# A nanobody against mannose-1-phosphate guanylyltransferase 1

Our target is bacterial mannose-1-phosphate guanylyltransferase 1, possibly a single domain of it: MESSQNGIYLEVGKRPWGEYYVLQDEEYFKLKKIVVNPGQRLSYQYHFKRQEFWTVVKGNAVVTLEGEEHLLGYGESIFIPREAKHRIENRSSETLEFVEVQTGSYFGEDDIVRIEDDYQRD

Our starting nanobody, numbered sequentially along the chain like the target: QVQLVESGGGLVQAGGSLRLSCAVSGRTSSIYQMGWFRQAPGKEREFVATISVKRGITLYADSVKGRFTISRDTAKNMVFLQMNSLKIEDTALYYCAVEVRLSDSEYDPDDYEKYWGQGTQVTVSS

Structure prediction before any mutation:
């Protein structure tokens, strides 16, 4: 039996905040692994037509969900409902990796409302 | 760099209408989404409406659905907010905002930069 790590990534991207690895892109779900560098966080956002399931597979995450912080370690998960404001942050000196499953009726980036942008320095 | 100039705010009686405009200039070719947010005194800035540049998909906050309509003029890089059936609770400083893409990937979870206008005041009286 082959592991998911022997699979083929559809896309890999590297960014100042970390990296993303696209594993599956189907009509009914998407699957990504997200790497967040020490001290980095992603945008605080929500979306209308999809929900997300996040599982930490390395390191420790601080997940803000509707303004409340949740600490997640290895193997712990959190459900991100439609329209819920959410952010993931790596407050540690070690790399954070989590797997994201998206389910819903539409996965386009134009379904997202972004509230904060850490890479807008002015 | 992108510059945003809002106009069309003012004082209006409850039940009335206003049309906000936002002129967008500068490096506009990478703009992905355009929209409106608002902030009432002592409250956090909140989402009102967005429209996507490529597909024209519109999103609305529940509090404004059916009353507000977002639209754009692609030739002039303008975005509009038609506000009908205005309520006292719609009183706020309304900000135009645009998002630009930093790459052309649809899978990047955090590949944007956001620009804000100075805001235009809308005041709804009873």
């Amino acid at each position: 039996m082959e592991s998911s790590q022997n699979g083929i990534y559809l896309e890999v991207g590297k960014r100042p905040w970390g990296e993303y690895y696209v594993l599956q892109d189907e009509e009914y779900f998407k699957l990504k692994k997200i790497v967040v560098n020490p001290g980095q966080r992603l945008s605080y956002q929500y979306h209308f037509k999809r929900q997300e399931f996040w599982t930490v597979v390395k390191g420790n995450a601080v997940v803000t969900l509707e303004g409340e912080e949740h600490l997640l370690g290895y193997g712990e998960s959190i459900f991100i409902p439609r329209e819920a404001k959410h952010r993931i942050e790596n407050r540690s000196s070690e790399t954070l990796e989590f797997v994201e499953v998206q389910t819903g009726s539409y996965f386009g980036e134009d379904d997202i409302v972004r509230i904060e942008d850490d890479y807008q320095r002015d | 760099q992108v510059q945003l100039v809002e106009s069309g705010g003012g004082l209006v009686q409850a039940g009335g209408s206003l049309r906000l405009s936002c002129a967008v200039s500068g490096r506009t070719s990478s703009i992905y989404q355009m929209g409106w947010f608002r902030q009432a005194p002592g409250k956090e800035r909140e989402f009102v409406a967005t429209i996507s540049v490529k597909r024209g998909i519109t999103l609305y906050a529940d509090s404004v659905k059916g009353r507000f309509t977002i639209s754009r003029d692609t030739a002039k890089n303008m975005v509009f907010l038609q506000m009908n059936s205005l309520k006292i609770e719609d009183t706020a400083l309304y900000y135009c905002a645009v998002e630009v893409r930093l790459s052309d990937s649809e899978y990047d979870p955090d590949d944007y930069e956001k620009y804000w206008g100075q805001g235009t005041q809308v005041t709804v009286s009873s």

The structures and binding effects we discuss are computed rather than measured, and they may be mistaken.

## CDR3 and the target's W17

We begin with two binder mutations, D to N at position 110 and E to I at position 113. Binder D110 rests against target W17 and L42 and hydrogen-bonds to S43, while binder E113 touches target Q120. The modelled interface improves, and this design becomes our reference, the one to beat. N110 keeps the packing and the bond to S43's backbone, and I113 meets target Y119. Shedding negative charge near aromatic rings may help, but we cannot divide the credit.

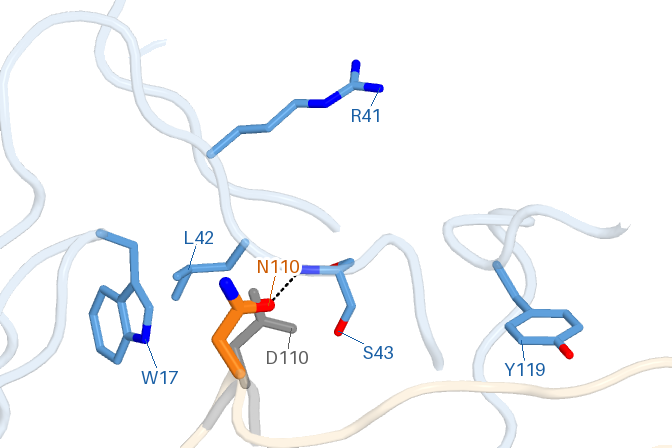
D to N at position 110 beside target W17, L42 and S43, with the old side chain gray, the new one orange and target residues blue. Each close-up shows one of several predicted models, with close polar atoms joined by dashes; the text counts only contacts that most of the models share.

Trial 2 combines P to D at position 109 with N to D at position 110. The proline sits against target W17, Y20 and L42, and the asparagine against W17, L42 and S43. The predicted effect is negative, so the reference stays. Binder D109 forms salt bridges with target K32 and R50 but also approaches the acidic E52 and E109, and both positions lose W17. Charge seems a poor substitute for that hydrophobic packing.

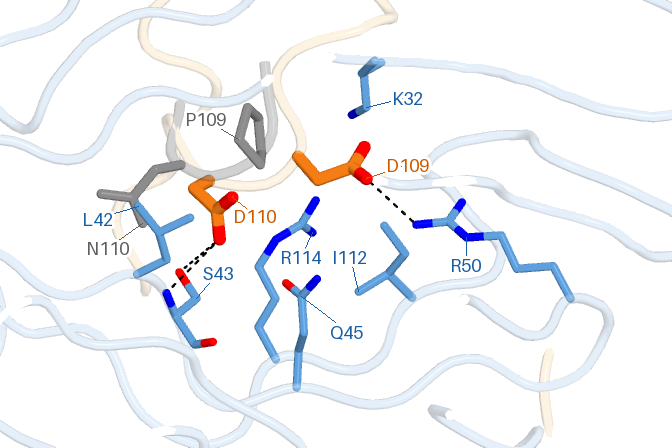
P to D at position 109 and N to D at position 110, near target K32, L42, S43 and R50.

## CDR2 and its neighboring loops

Trial 3 is T to K at position 58, a CDR2 residue with no lasting target contact. It scores above the reference, and we keep it. The lysine makes no lasting contact either. Over in CDR3, I113 gains target R121, and K114 adds contacts with target R114 and D117, so any benefit is probably indirect.

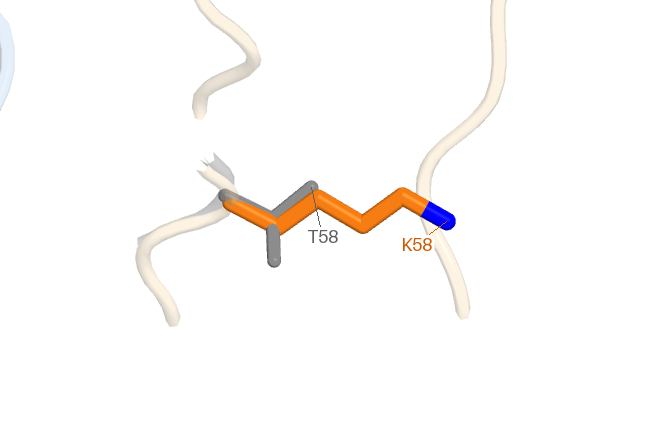
T to K at position 58, with no target residue near enough to draw.

Trial 4 brings Y to A at position 32, L to P at position 102 and S to R at position 105. In CDR1, Y32 lies against target E109 and D110. In CDR3, L102 touches target Y119, and S105 hydrogen-bonds to target E11 and Y20. The modelled interface deteriorates sharply, and no reliable binding pose emerges. A missing ring, a constrained backbone or a bulky arginine could each be responsible.

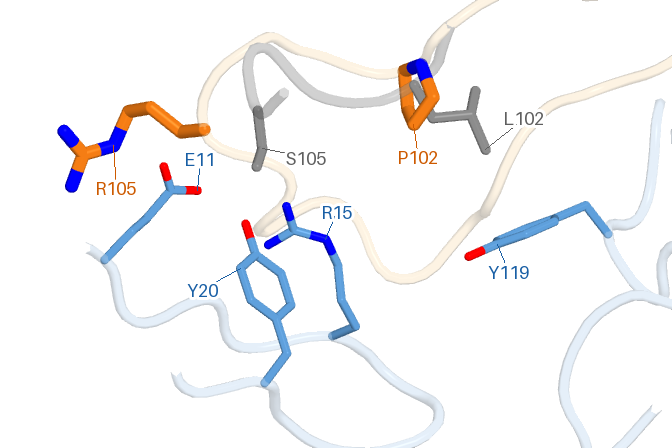
S to R at position 105 and L to P at position 102, overlaid on the earlier pose near target E11, Y20 and Y119.

Trial 5 pairs R to F at position 55 with D to G at position 111. Binder R55 hydrogen-bonds to target Y106 and forms a salt bridge with target D110. Binder D111 pairs with target R15 and hydrogen-bonds to W17 and Y119. This variant scores far below the reference. F55 only grazes its former partners, and G111 holds no steady contact. Both sites give up polar interactions, and we cannot tell from this trial which matters.

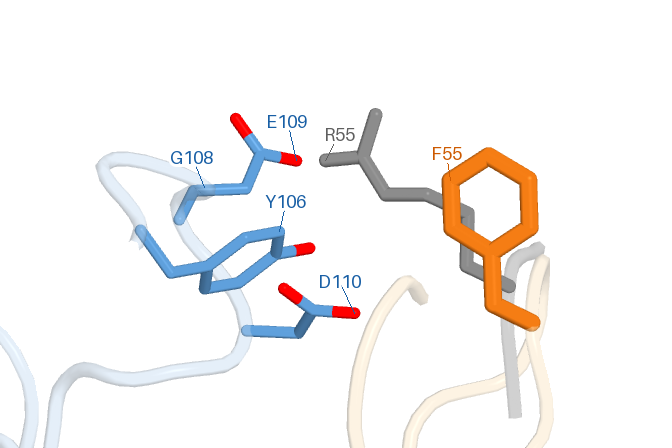
R to F at position 55, near target Y106 and D110.

Trial 6 makes just D to N at position 111, changing that same partner of target R15, W17 and Y119. The mutation is predicted to stabilize the complex and joins the reference. N111 has no persistent target contact, but binder P109 gains packing on target I34 and L42, and R55 on Y106. Perhaps the loop settles better. Notice that the lost salt bridge appears dispensable, which shifts suspicion in trial 5 toward the phenylalanine or the glycine's flexibility.

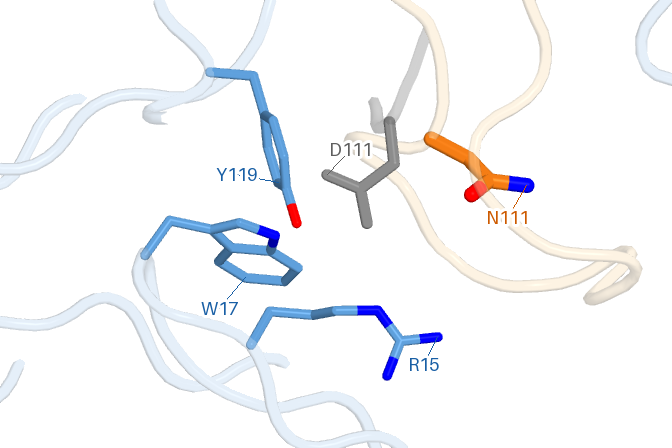
D to N at position 111, near target R15, W17 and Y119.

## Around the target's D110 and R114

Trial 7 takes us to CDR1, with Q to K at position 33. The glutamine touches target D110 and hydrogen-bonds to target R114. The modelled interface deteriorates, and we keep the glutamine. The lysine bonds to the backbone of target E109 and I112, but it also brings a positive charge close to that arginine. Repulsion plausibly outweighs the new bonds.

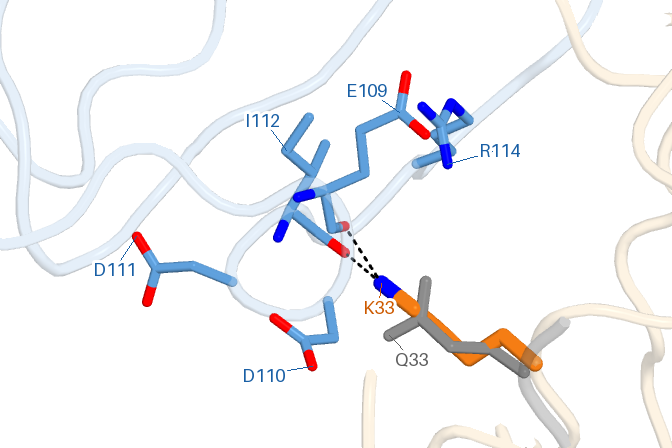
Q to K at position 33, among target E109, D110, I112 and R114.

Next door, trial 8 is Y to T at position 32. The tyrosine covers target E109 and D110 and hydrogen-bonds to the latter's backbone. Here the predicted effect is negative. Threonine makes no steady contact, and binder Q33 and S52 lose interactions with target D110 too. The large ring may support this whole patch.

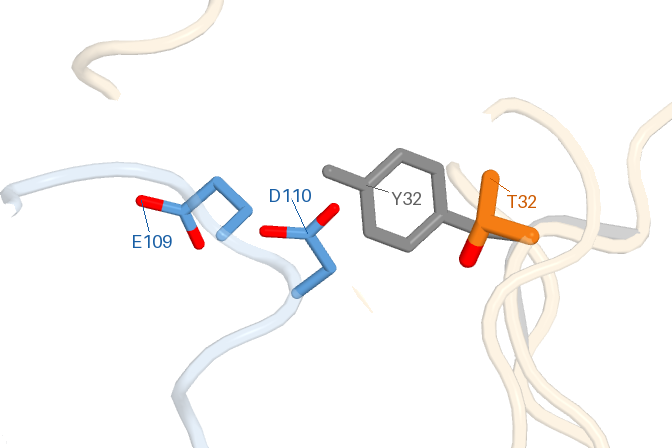
Y to T at position 32, beside target E109 and D110.

Trial 9 is E to Y at position 99, where the CDR3 glutamate lies against target R114 in a salt bridge. It is predicted to destabilize the complex severely, leaving no trustworthy pose. Lost charge pairing is a likely cause, though the ring's bulk could contribute.

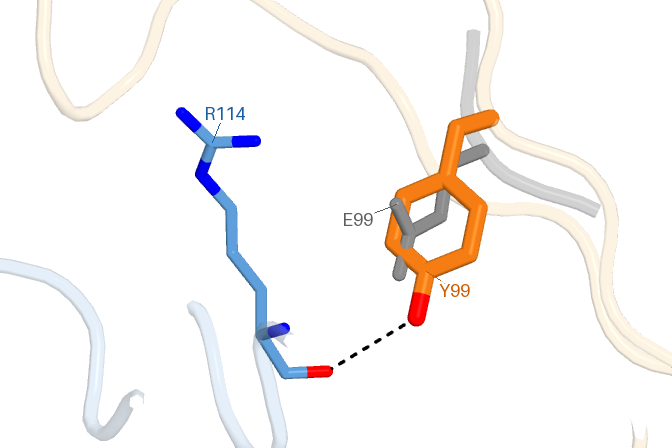
E to Y at position 99, beside target R114.

## The target's strands and the CDR2 edge

In trial 10 we have S to N at position 105, replacing the serine that hydrogen-bonds to target E11 and Y20. The result scores far below the reference. Yet asparagine makes both bonds, and the only loss is binder P109's contact with target I34. The contacts do not explain so large a drop, though the site may need a small residue.

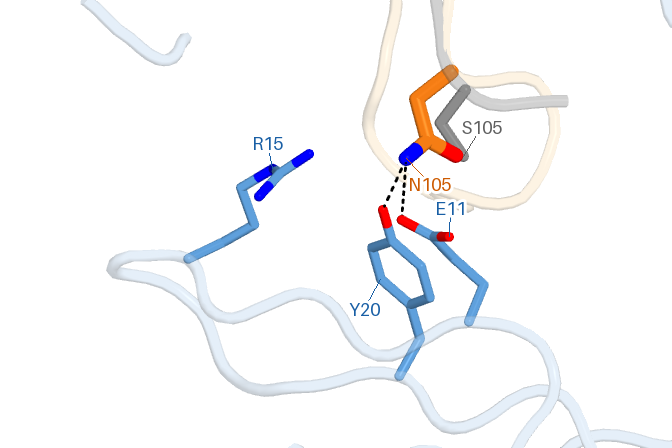
S to N at position 105, near target E11, R15 and Y20.

Trial 11 is I to R at position 57, a CDR2 residue resting on target D110. The predicted effect is strongly negative, and the binder finds no dependable pose. You might expect arginine to suit an aspartate, but binder R55 already pairs with it. A second long, positive side chain may crowd the site.

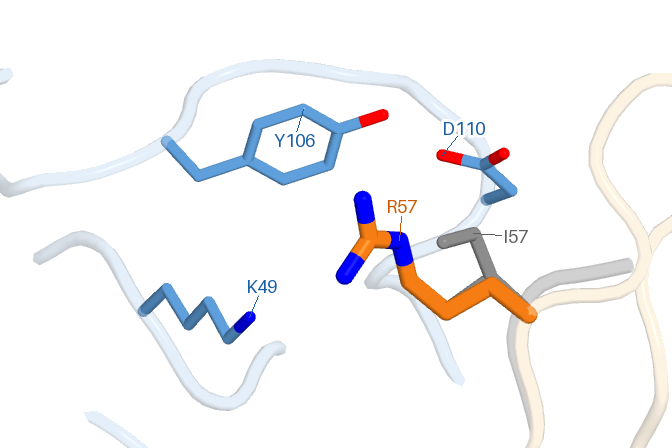
I to R at position 57, overlaid on the earlier pose near target K49, Y106 and D110.

Trial 12 combines Y to F at position 32, E to D at position 106 and Y to M at position 107. Binder Y32 packs and hydrogen-bonds at target E109 and D110, while binder E106 just brushes target E109. Binder Y107 contacts target E11, Y20, V22, D25 and K32. The modelled interface improves, and all three mutations enter the reference.

F32 keeps the packing without the hydrogen bond, and D106 remains peripheral. M107 lies along target V22, D25, K30 and K32, retaining the backbone bond to K32. Flexible methionine may fit these strands better, but no mutation is isolated here.

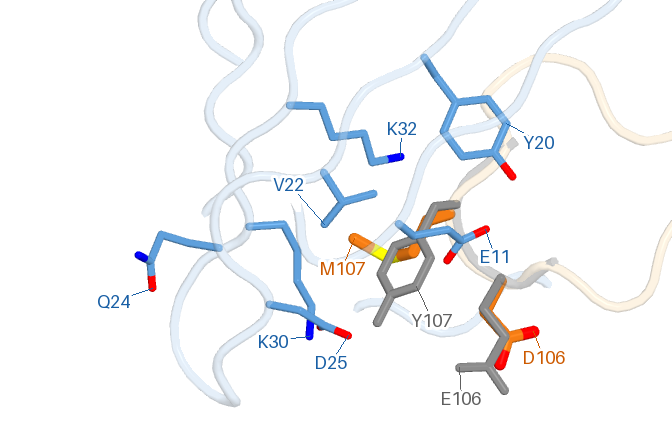
Y to M at position 107 and E to D at position 106, near target V22, D25, K30 and K32.

## The target's D110 to R121 stretch

Trial 13 revisits the partner of target R114, with E to L at position 99. The modelled interface deteriorates badly. Leucine still touches the arginine but cannot form the salt bridge, and binder I57 and N110 also lose contacts. Taken with the tyrosine result, this suggests that the negative charge is what counts.

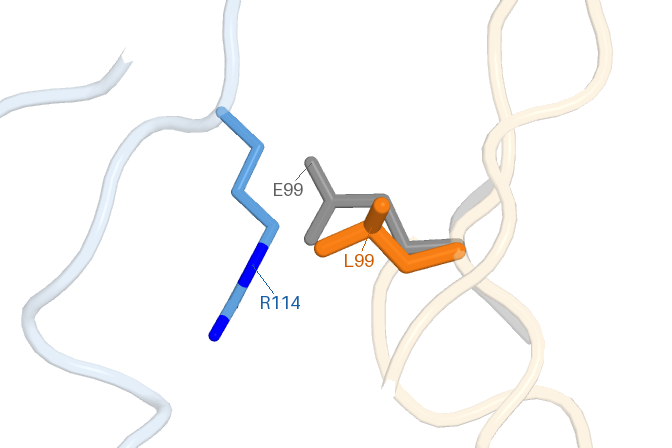
E to L at position 99, beside target R114.

Trial 14 is L to F at position 59, a CDR2 residue lying against target F48 and D111. It scores far below the reference. The ring adds contact with target K49, and binder F47 reaches target F48, but binder R55 loses its salt bridge to target D110. Extra bulk may push CDR2 out of position.

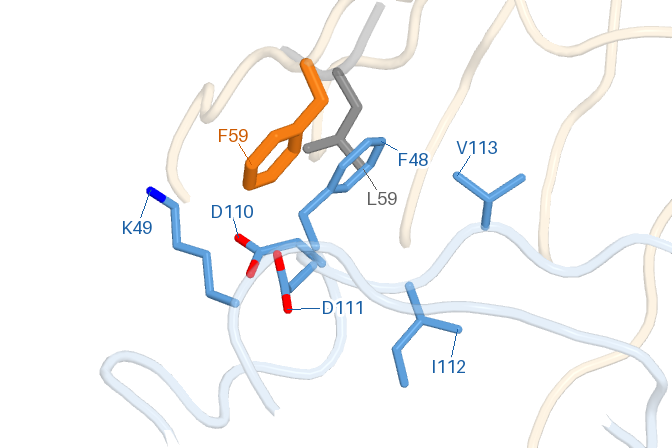
L to F at position 59, near target F48, K49 and D111.

Trial 15 joins Q to I at position 33 with K to R at position 114. Binder Q33 touches target D110 and bonds to the backbone of target I112. Binder K114 contacts target R114 and uses its own backbone to bond to D117 and R121. The pair is predicted to destabilize the complex substantially. Both replacements keep some contact, but the bonds to target I112, D117 and R121 vanish, as does binder R55's salt bridge. Those losses may explain the drop, and either mutation could be to blame.

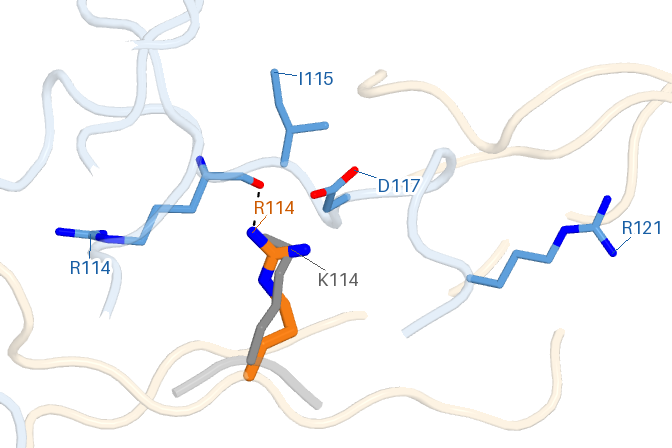
K to R at position 114, near target R114, D117 and R121.

## What this target wants

Our best design comes from trial 12 and carries the mutations of trials 1, 3 and 6 as well. It scores far above the start, with a confidently modelled interface: QVQLVESGGGLVQAGGSLRLSCAVSGRTSSIFQMGWFRQAPGKEREFVATISVKRGIKLYADSVKGRFTISRDTAKNMVFLQMNSLKIEDTALYYCAVEVRLSDSDMDPNNYIKYWGQGTQVTVSS

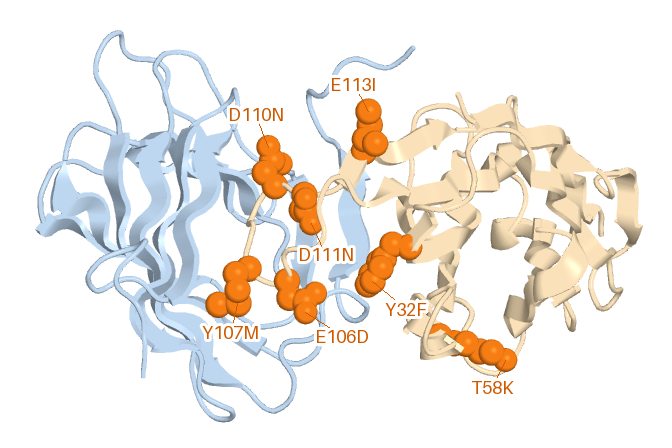
The whole final complex, with the target pale blue, the binder pale orange and side chains that differ from the start as orange spheres.

So what do the predictions favor? Around target D110, they favor an aromatic ring at binder position 32, a neutral polar residue at 33, arginine at 55 and moderately sized aliphatic residues at 57 and 59. Opposite target R114, they favor glutamate at 99.

Further along CDR3, they favor a small serine at 105 facing target E11 and Y20, proline at 109 against W17 and L42, and neutral asparagine at 111. Methionine at 107, asparagine at 110, isoleucine at 113 and the original lysine at 114 also fit, though we only see them changed in combinations.

The predictions argue against added bulk at 57, 59 or 105, positive charge at 33, and trading away the acid at 99 or the ring at 32. On this target, preserving the fit of the loops appears to matter more than adding contacts.